# A minibinder against a DsrE family protein

A tryptophan on a surface loop was the most distinctive residue of this site on the DsrE family protein from Acidiferrobacter thiooxydans. The site also took in an alanine-bearing helix and strands carrying lysine and arginine, and it faced a helical minibinder of 76 residues.

Target sequence: MPTPTFFRGKVLKAVIEVDSAAPARWNYAVAVLSNIEKAFGKNPRRYRLELVAFGPGIRMLSIWSDAHNRMALTQLAAHGLKIRACHNAMLANHLTRKDIFAFARVVPAGVLEIARKEMQGYVALKP

Starting binder: DEEDEEDYFQRAVLEALLAIIEALENSSKETKLRVFRALIEAVKDREKARDIVLQVFVAYFSDILSEEEIKALRKQ

Backbone model:
């Protein structure tokens, strides 16, 4: 599938915001990430992708989530997706580091991580 | 915005694990568990790698494992 004209010759930097506890919203976020990868030929030199889960969305990063979600995040992480877990959201939801995927990195505050990425030239997308 | 050493190592482990899981797709449950135990032994001194191996194996093979087997695997 060809890269849309505007993005040819560019490196897309995007941070994906997840703030919902609903698995349907997680599935959509995964689909958006997969479609971005496909649009850039799955060439990791052409994009930088990060997912930040905060608020109720922290439950997406739980090792206790549904099997489809667990497999999808594993595959995306293997493709280079950077996954960040909001520590404040973990506290609010009574989740510890042991409850969160080992391949997810804990950040102090999800919204500040999103802001940091935008200041670094990432576009924030909320699927 | 560079991928740091931790992110790189983590991605390399995940890529290798997915390749192994694909190779195991049609293998017996016994073979899957035998490979899993060998992987855990190989990375036993690296807590993050061990946790990744456990989490990924459960993510891909939970449909053939009992709740008791999953609990036993998570206690290792």
């Amino acid at each position: 599938m060809p890269t849309p004209t505007f993005f040819r010759g560019k490196v897309l930097k995007a941070v994906i915001e997840v703030d919902s506890a609903a698995p349907a919203r997680w599935n959509y976020a995964v689909a958006v990430l997969s479609n971005i990868e496909k649009a850039f030929g799955k060439n990791p030199r052409r994009y930088r992708l990060e997912l930040v889960a905060f608020g109720p969305g922290i439950r997406m990063l739980s090792i206790w989530s549904d099997a489809h979600n667990r497999m999808a995040l594993t595959q995306l992480a293997a493709h280079g997706l950077k996954i960040r877990a909001c520590h404040n959201a973990m506290l609010a939801n009574h989740l510890t580091r042991k409850d969160i995927f080992a391949f997810a990195r804990v950040v102090p505050a999800g919204v500040l991580e999103i802001a940091r990425k935008e200041m670094q030239g990432y576009v924030a997308l909320k699927p | 915005d560079e991928e740091d050493e931790e992110d790189y190592f983590q991605r390399a482990v995940l890529e290798a694990l997915l390749a192994i899981i694909e190779a195991l797709e049609n293998s017996s449950k016994e073979t899957k568990l035998r490979v899993f135990r060998a992987l855990i032994e190989a990375v036993k001194d690296r807590e993050k790698a061990r946790d990744i191996v456990l989490q990924v194996f459960v993510a891909y093979f939970s449909d053939i494992l009992s709740e008791e087997e999953i609990k036993a695997l998570r206690k290792q």

All structures and binding effects here were computed, not measured, and may be mistaken. Every substitution was made in the binder, and each variant was built on and compared with the best design so far, the reference.

## Helix 1 and the acidic N terminus

Provided tryptophan stood in place of Leu18, the binder's hold was predicted to loosen greatly. The leucine, on helix 1, had rested against target Gln75 and Ala78, whereas the variant could not be placed reliably. The indole was probably too large to lie against the target helix.

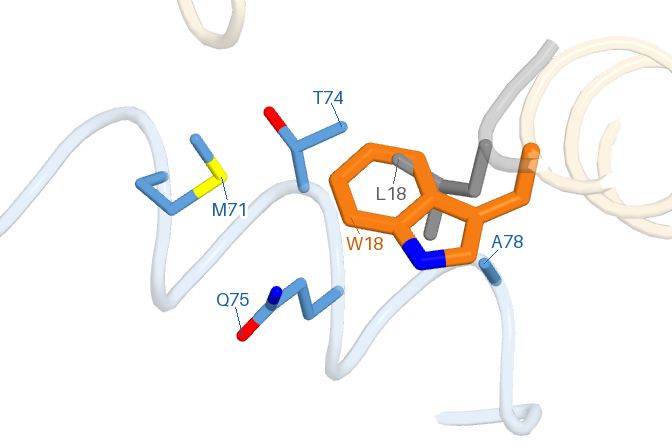
Tryptophan (orange) in place of binder Leu18 (gray), with target Met71, Thr74, Gln75 and Ala78 in blue. Each close-up shows one of several predicted models, with close polar atoms joined by dashes; the text follows the consensus of the predictions, so the two can differ.

With asparagine in place of Glu15, affinity was expected to increase. The glutamate had simply leaned on target Ala78; asparagine kept that contact and hydrogen-bonded to the alanine's backbone. The short neutral amide seemed to suit this spot well enough to outweigh losses elsewhere, including the salt bridge from binder Asp7 to target Arg84. This variant became the reference.

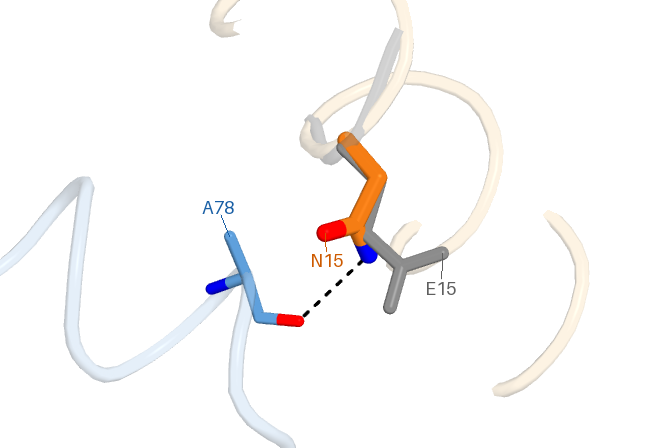
Asparagine in place of binder Glu15, beside target Ala78.

Carrying lysine in place of Glu6, the modelled binder fell far short of the reference. The glutamate had only grazed target Arg105, and lysine found no lasting partner. Binder Asp4 and Asp7, however, lost their salt bridges to that arginine, and binder Asp1 its bridge to target Lys117. New bridges formed to target Lys82 and Arg84, suggesting that the positive charge had unfavorably rearranged the whole acidic segment.

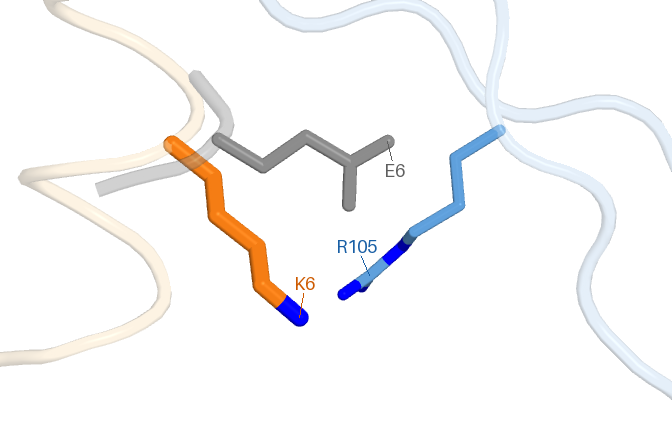
Lysine in place of binder Glu6, with target Arg105.

Next came tryptophan in place of Leu14, which made predicted binding much worse. The leucine had nestled among target Ala77, Ala78 and Phe103, and with tryptophan no trustworthy arrangement of the complex emerged. This hydrophobic patch presumably lacked room for the fused rings.

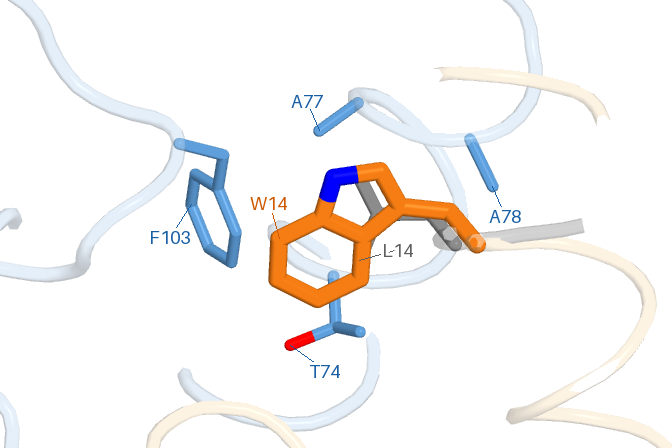
Tryptophan in place of binder Leu14, with target Thr74, Ala77, Ala78 and Phe103.

The variant with valine in place of Asp7 and asparagine in place of Asp51 showed reduced computed binding. Valine kept the contact with target Lys82 and added Gly80, but target Arg105 lost its bridges to binder positions 4 and 7. Position 51, on helix 3, only brushed target Ala102 before and after. Lost charge pairing was a plausible cause, though neither substitution was tested alone.

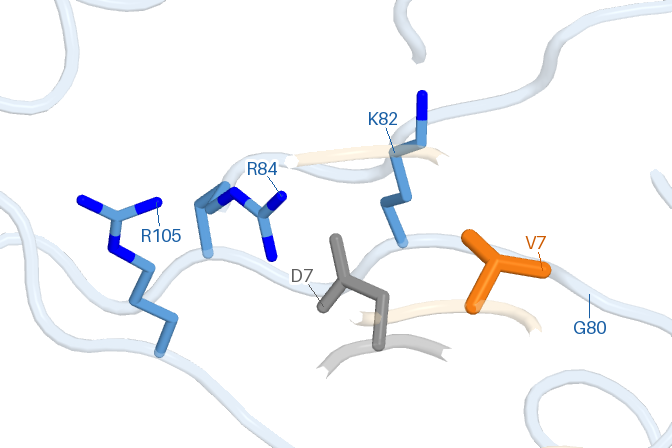
Valine in place of binder Asp7, with target Gly80, Lys82, Arg84 and Arg105.

With tyrosine in place of Glu6 and leucine in place of Asn15, predicted binding was far weaker than for the reference. Tyrosine, like glutamate, scarcely reached target Arg105. Leucine still lay against target Ala78 but could not hydrogen-bond to its backbone. That loss may have mattered, but it could not be separated from the tyrosine's effect.

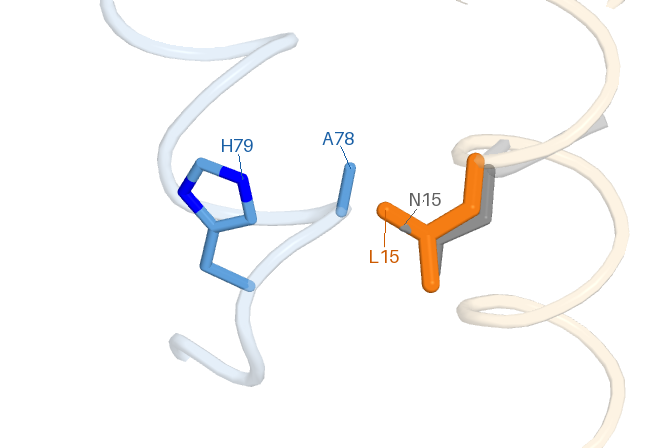
Leucine in place of binder Asn15, with target Ala78 and His79.

## Helix 3 near the target's tryptophan loop

Provided leucine was present in place of Ser27 and histidine in place of Val58, the hold was predicted to tighten. Loop position 27 had no persistent target contact in either form. On helix 3, the valine had hardly reached target Arg70, whereas histidine lay against both Trp64 and Arg70 and made a backbone hydrogen bond with the arginine. Binder Ala59 gained target Met71, while binder Val56 and Tyr60 slipped off target Thr74. The ring's broader contact seemed the likelier explanation, but the substitutions were only tested together. Both entered the reference.

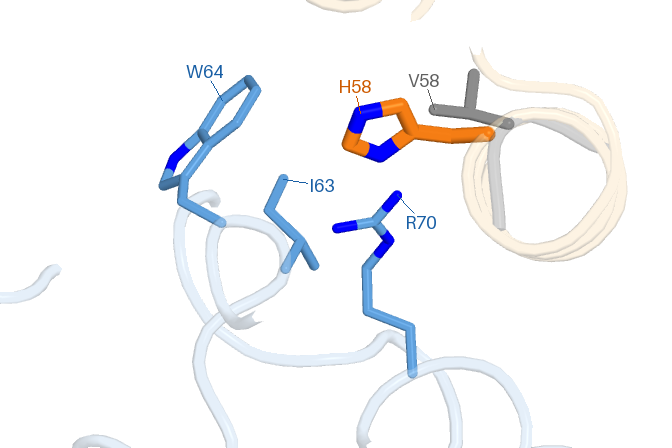
Histidine in place of binder Val58, with target Ile63, Trp64 and Arg70.

## The contact face of helix 1

With valine in place of Leu14, affinity was expected to decrease. Valine touched target Thr74 and Ala78 but no longer reached Ala77 or Phe103. Taken with the tryptophan result, this suggested that the patch needed leucine's size and shape as well as its hydrophobicity.

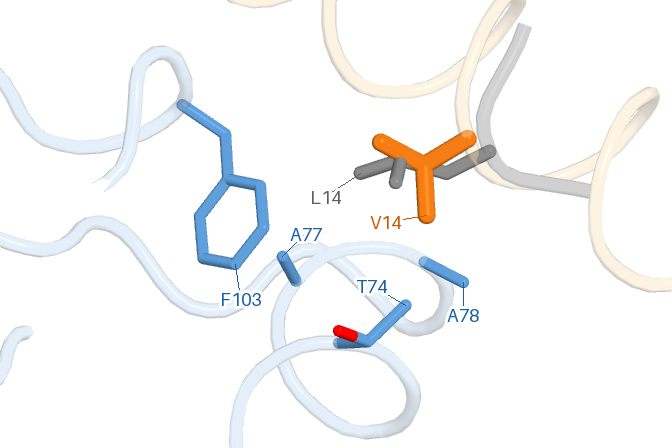
Valine in place of binder Leu14, with target Thr74, Ala77, Ala78 and Phe103.

Given tryptophan in place of Asp7, the modelled binder appeared to match the reference, which stayed unchanged. Tryptophan gave up the salt bridge to target Arg105, remained against Lys82, and settled on Gly80 with a hydrogen bond to its backbone. That bond, which valine had not made here, may have helped offset the lost charge.

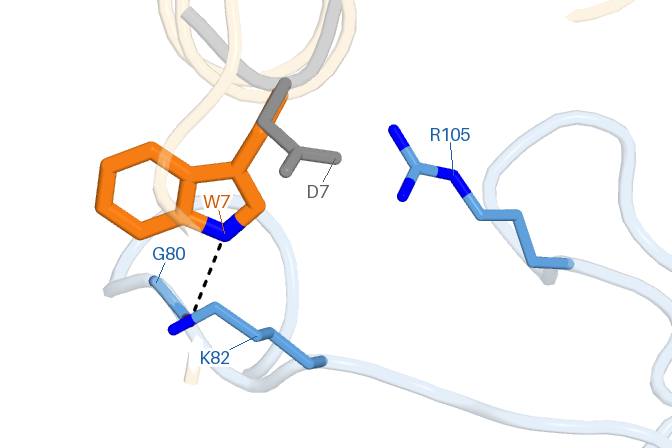
Tryptophan in place of binder Asp7, with target Gly80, Lys82 and Arg105.

Then came tyrosine in place of Leu18, which sharply worsened computed binding. Leucine had covered target Thr74 and Gln75. Tyrosine met only Gln75 and hydrogen-bonded to it, while binder Tyr60 lost its own bond to that glutamine. As with tryptophan, an aromatic ring seemed too bulky here, even when it brought a hydrogen bond.

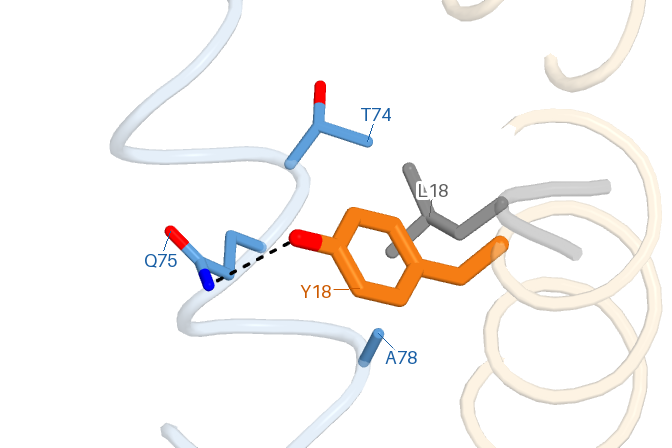
Tyrosine in place of binder Leu18, with target Thr74, Gln75 and Ala78.

## The two ends of the binder

The variant with serine in place of Lys71 showed essentially unchanged predicted binding and was not kept. The lysine, on helix 4, had lain against target Trp64. Serine made no stable contact, but binder Leu73 moved onto the indole and perhaps compensated.

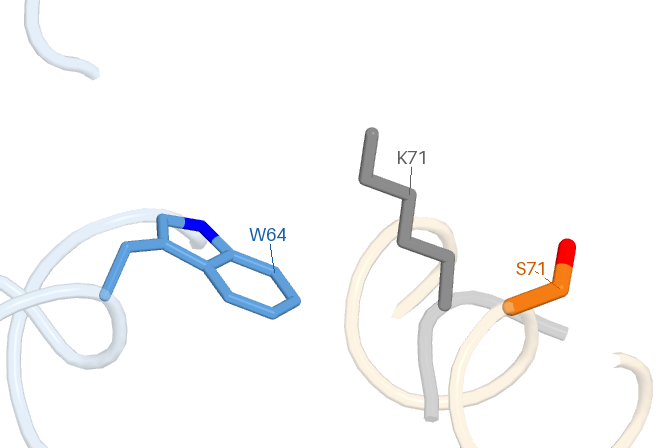
Serine in place of binder Lys71, with target Trp64.

With serine in place of Asp1 and isoleucine in place of Val56, computed binding was much weaker than for the reference. Serine lost the N-terminal salt bridge to target Lys117, binder Asp4 let go of target Arg105, and binder Glu3 switched from target Lys82 to that arginine. Isoleucine made fuller contact with target Thr74 than valine had, yet binder Ala59 came off target Met71. Either the disturbed charge pairing or the added bulk could have been responsible.

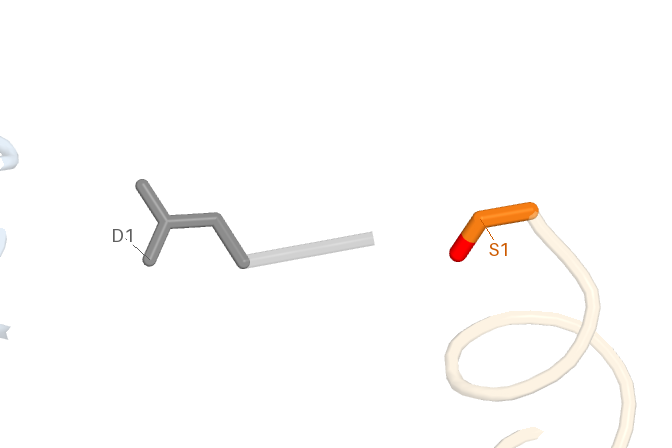
Serine in place of binder Asp1, with the old binder laid onto the new pose and no target residue near enough to draw.

## Helix 3 and the rim of the site

Provided aspartate stood in place of Gln55, the binder's grip was predicted to tighten. The shorter side chain kept the contact with target Phe101 and the hydrogen bond to the Ala102 backbone, though it no longer packed against Ile63 or Ala102. Binder His58 and Arg74 gained hydrogen bonds to the backbones of target Ile63 and Ile100, respectively, and binder Tyr60 returned to target Thr74. Trimming this side chain may have let the others seat better. This variant became the reference.

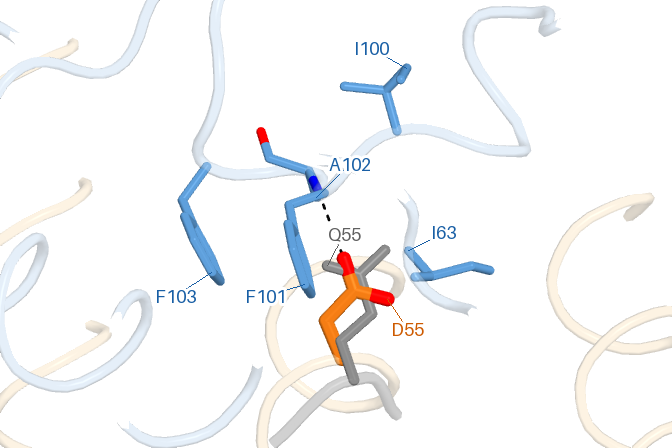
Aspartate in place of binder Gln55, with target Ile63, Ile100, Phe101, Ala102 and Phe103.

With phenylalanine in place of Tyr60, affinity was expected to stay put. The ring still covered target Met71 and Thr74, and it rested against Gln75 where tyrosine had made a hydrogen bond. The hydroxyl thus seemed dispensable, although the reference retained it.

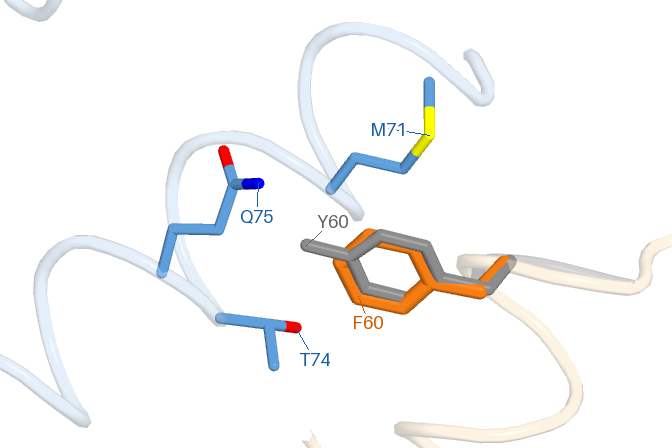
Phenylalanine in place of binder Tyr60, with target Met71, Thr74 and Gln75.

Bearing glutamine in place of Glu6, the modelled binder appeared level with the reference and did not replace it. The glutamate had by now formed a salt bridge to target Arg105, which glutamine merely skimmed. Removing this charge with a similarly shaped side chain apparently cost little, whereas reversing it with lysine had cost a great deal.

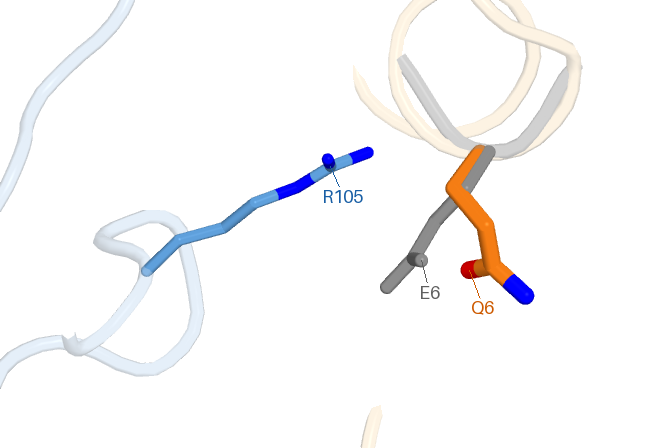
Glutamine in place of binder Glu6, with target Arg105.

Another variant combined methionine in place of Ile52 with phenylalanine in place of Tyr60, which left predicted binding about the same. Methionine rested on target Ala102 as isoleucine had, and phenylalanine again met target Met71, Thr74 and Gln75 without the hydrogen bond. Both seemed to preserve the nonpolar contact, and neither was carried forward.

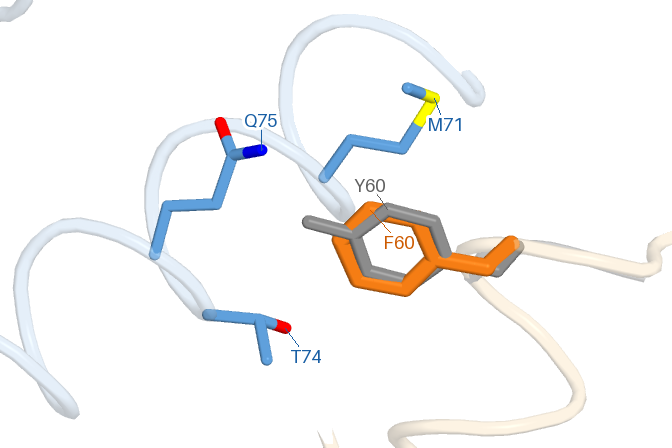
Phenylalanine in place of binder Tyr60 in the paired variant, with target Met71, Thr74 and Gln75.

The variant with aspartate in place of Glu2 and leucine in place of Lys48 showed no real change in computed binding and was not kept. Neither acid at loop position 2 engaged the target steadily. Leucine lay against target Ala102, which lysine had only grazed, but covering more of so small a residue probably added little.

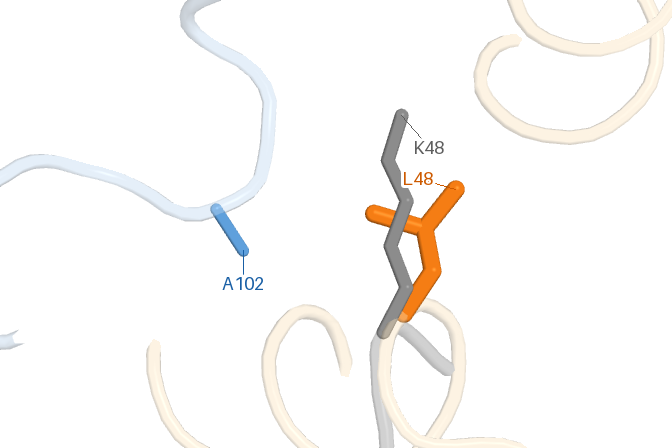
Leucine in place of binder Lys48, with target Ala102.

## The interface as a whole

The best design carried asparagine in place of Glu15, leucine in place of Ser27, aspartate in place of Gln55 and histidine in place of Val58. It was predicted to bind far better than the starting binder, and its interface was modelled with confidence.

Final binder: DEEDEEDYFQRAVLNALLAIIEALENLSKETKLRVFRALIEAVKDREKARDIVLDVFHAYFSDILSEEEIKALRKQ

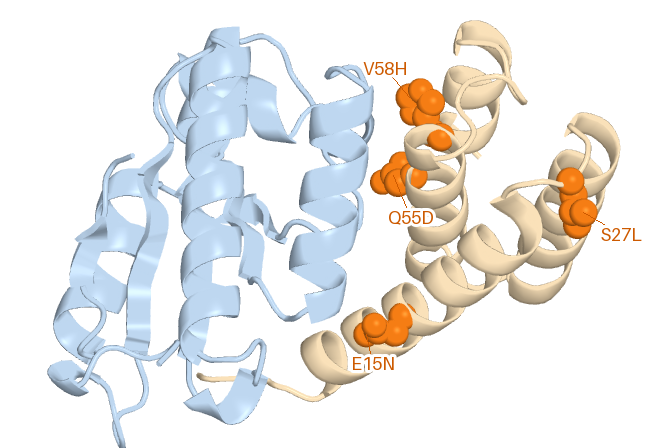
The whole final complex, with the target pale blue, the binder pale orange and the side chains that differ from the start as orange spheres.

Against the target helix, the predictions favored leucine at binder positions 14 and 18 and an aromatic ring, with or without a hydroxyl, at 60. They favored short polar side chains that hydrogen-bonded to target backbone: asparagine at 15 for target Ala78, and aspartate at 55 for target Ala102. Histidine at 58, introduced only alongside binder Leu27, appeared to suit target Trp64 and Arg70, and an acidic N-terminal segment complemented target Lys82 and Arg105.

Binder positions 2, 48, 52 and 71 tolerated the substitutions tried, as did 6 with glutamine and 7 with tryptophan. The changes to avoid, on these predictions, were large aromatics at 14 or 18, the shorter valine at 14 and a positive charge at 6. Less certainly, because the evidence came from paired substitutions, they also argued against giving up the amide at 15 or breaking up the N-terminal network of salt bridges.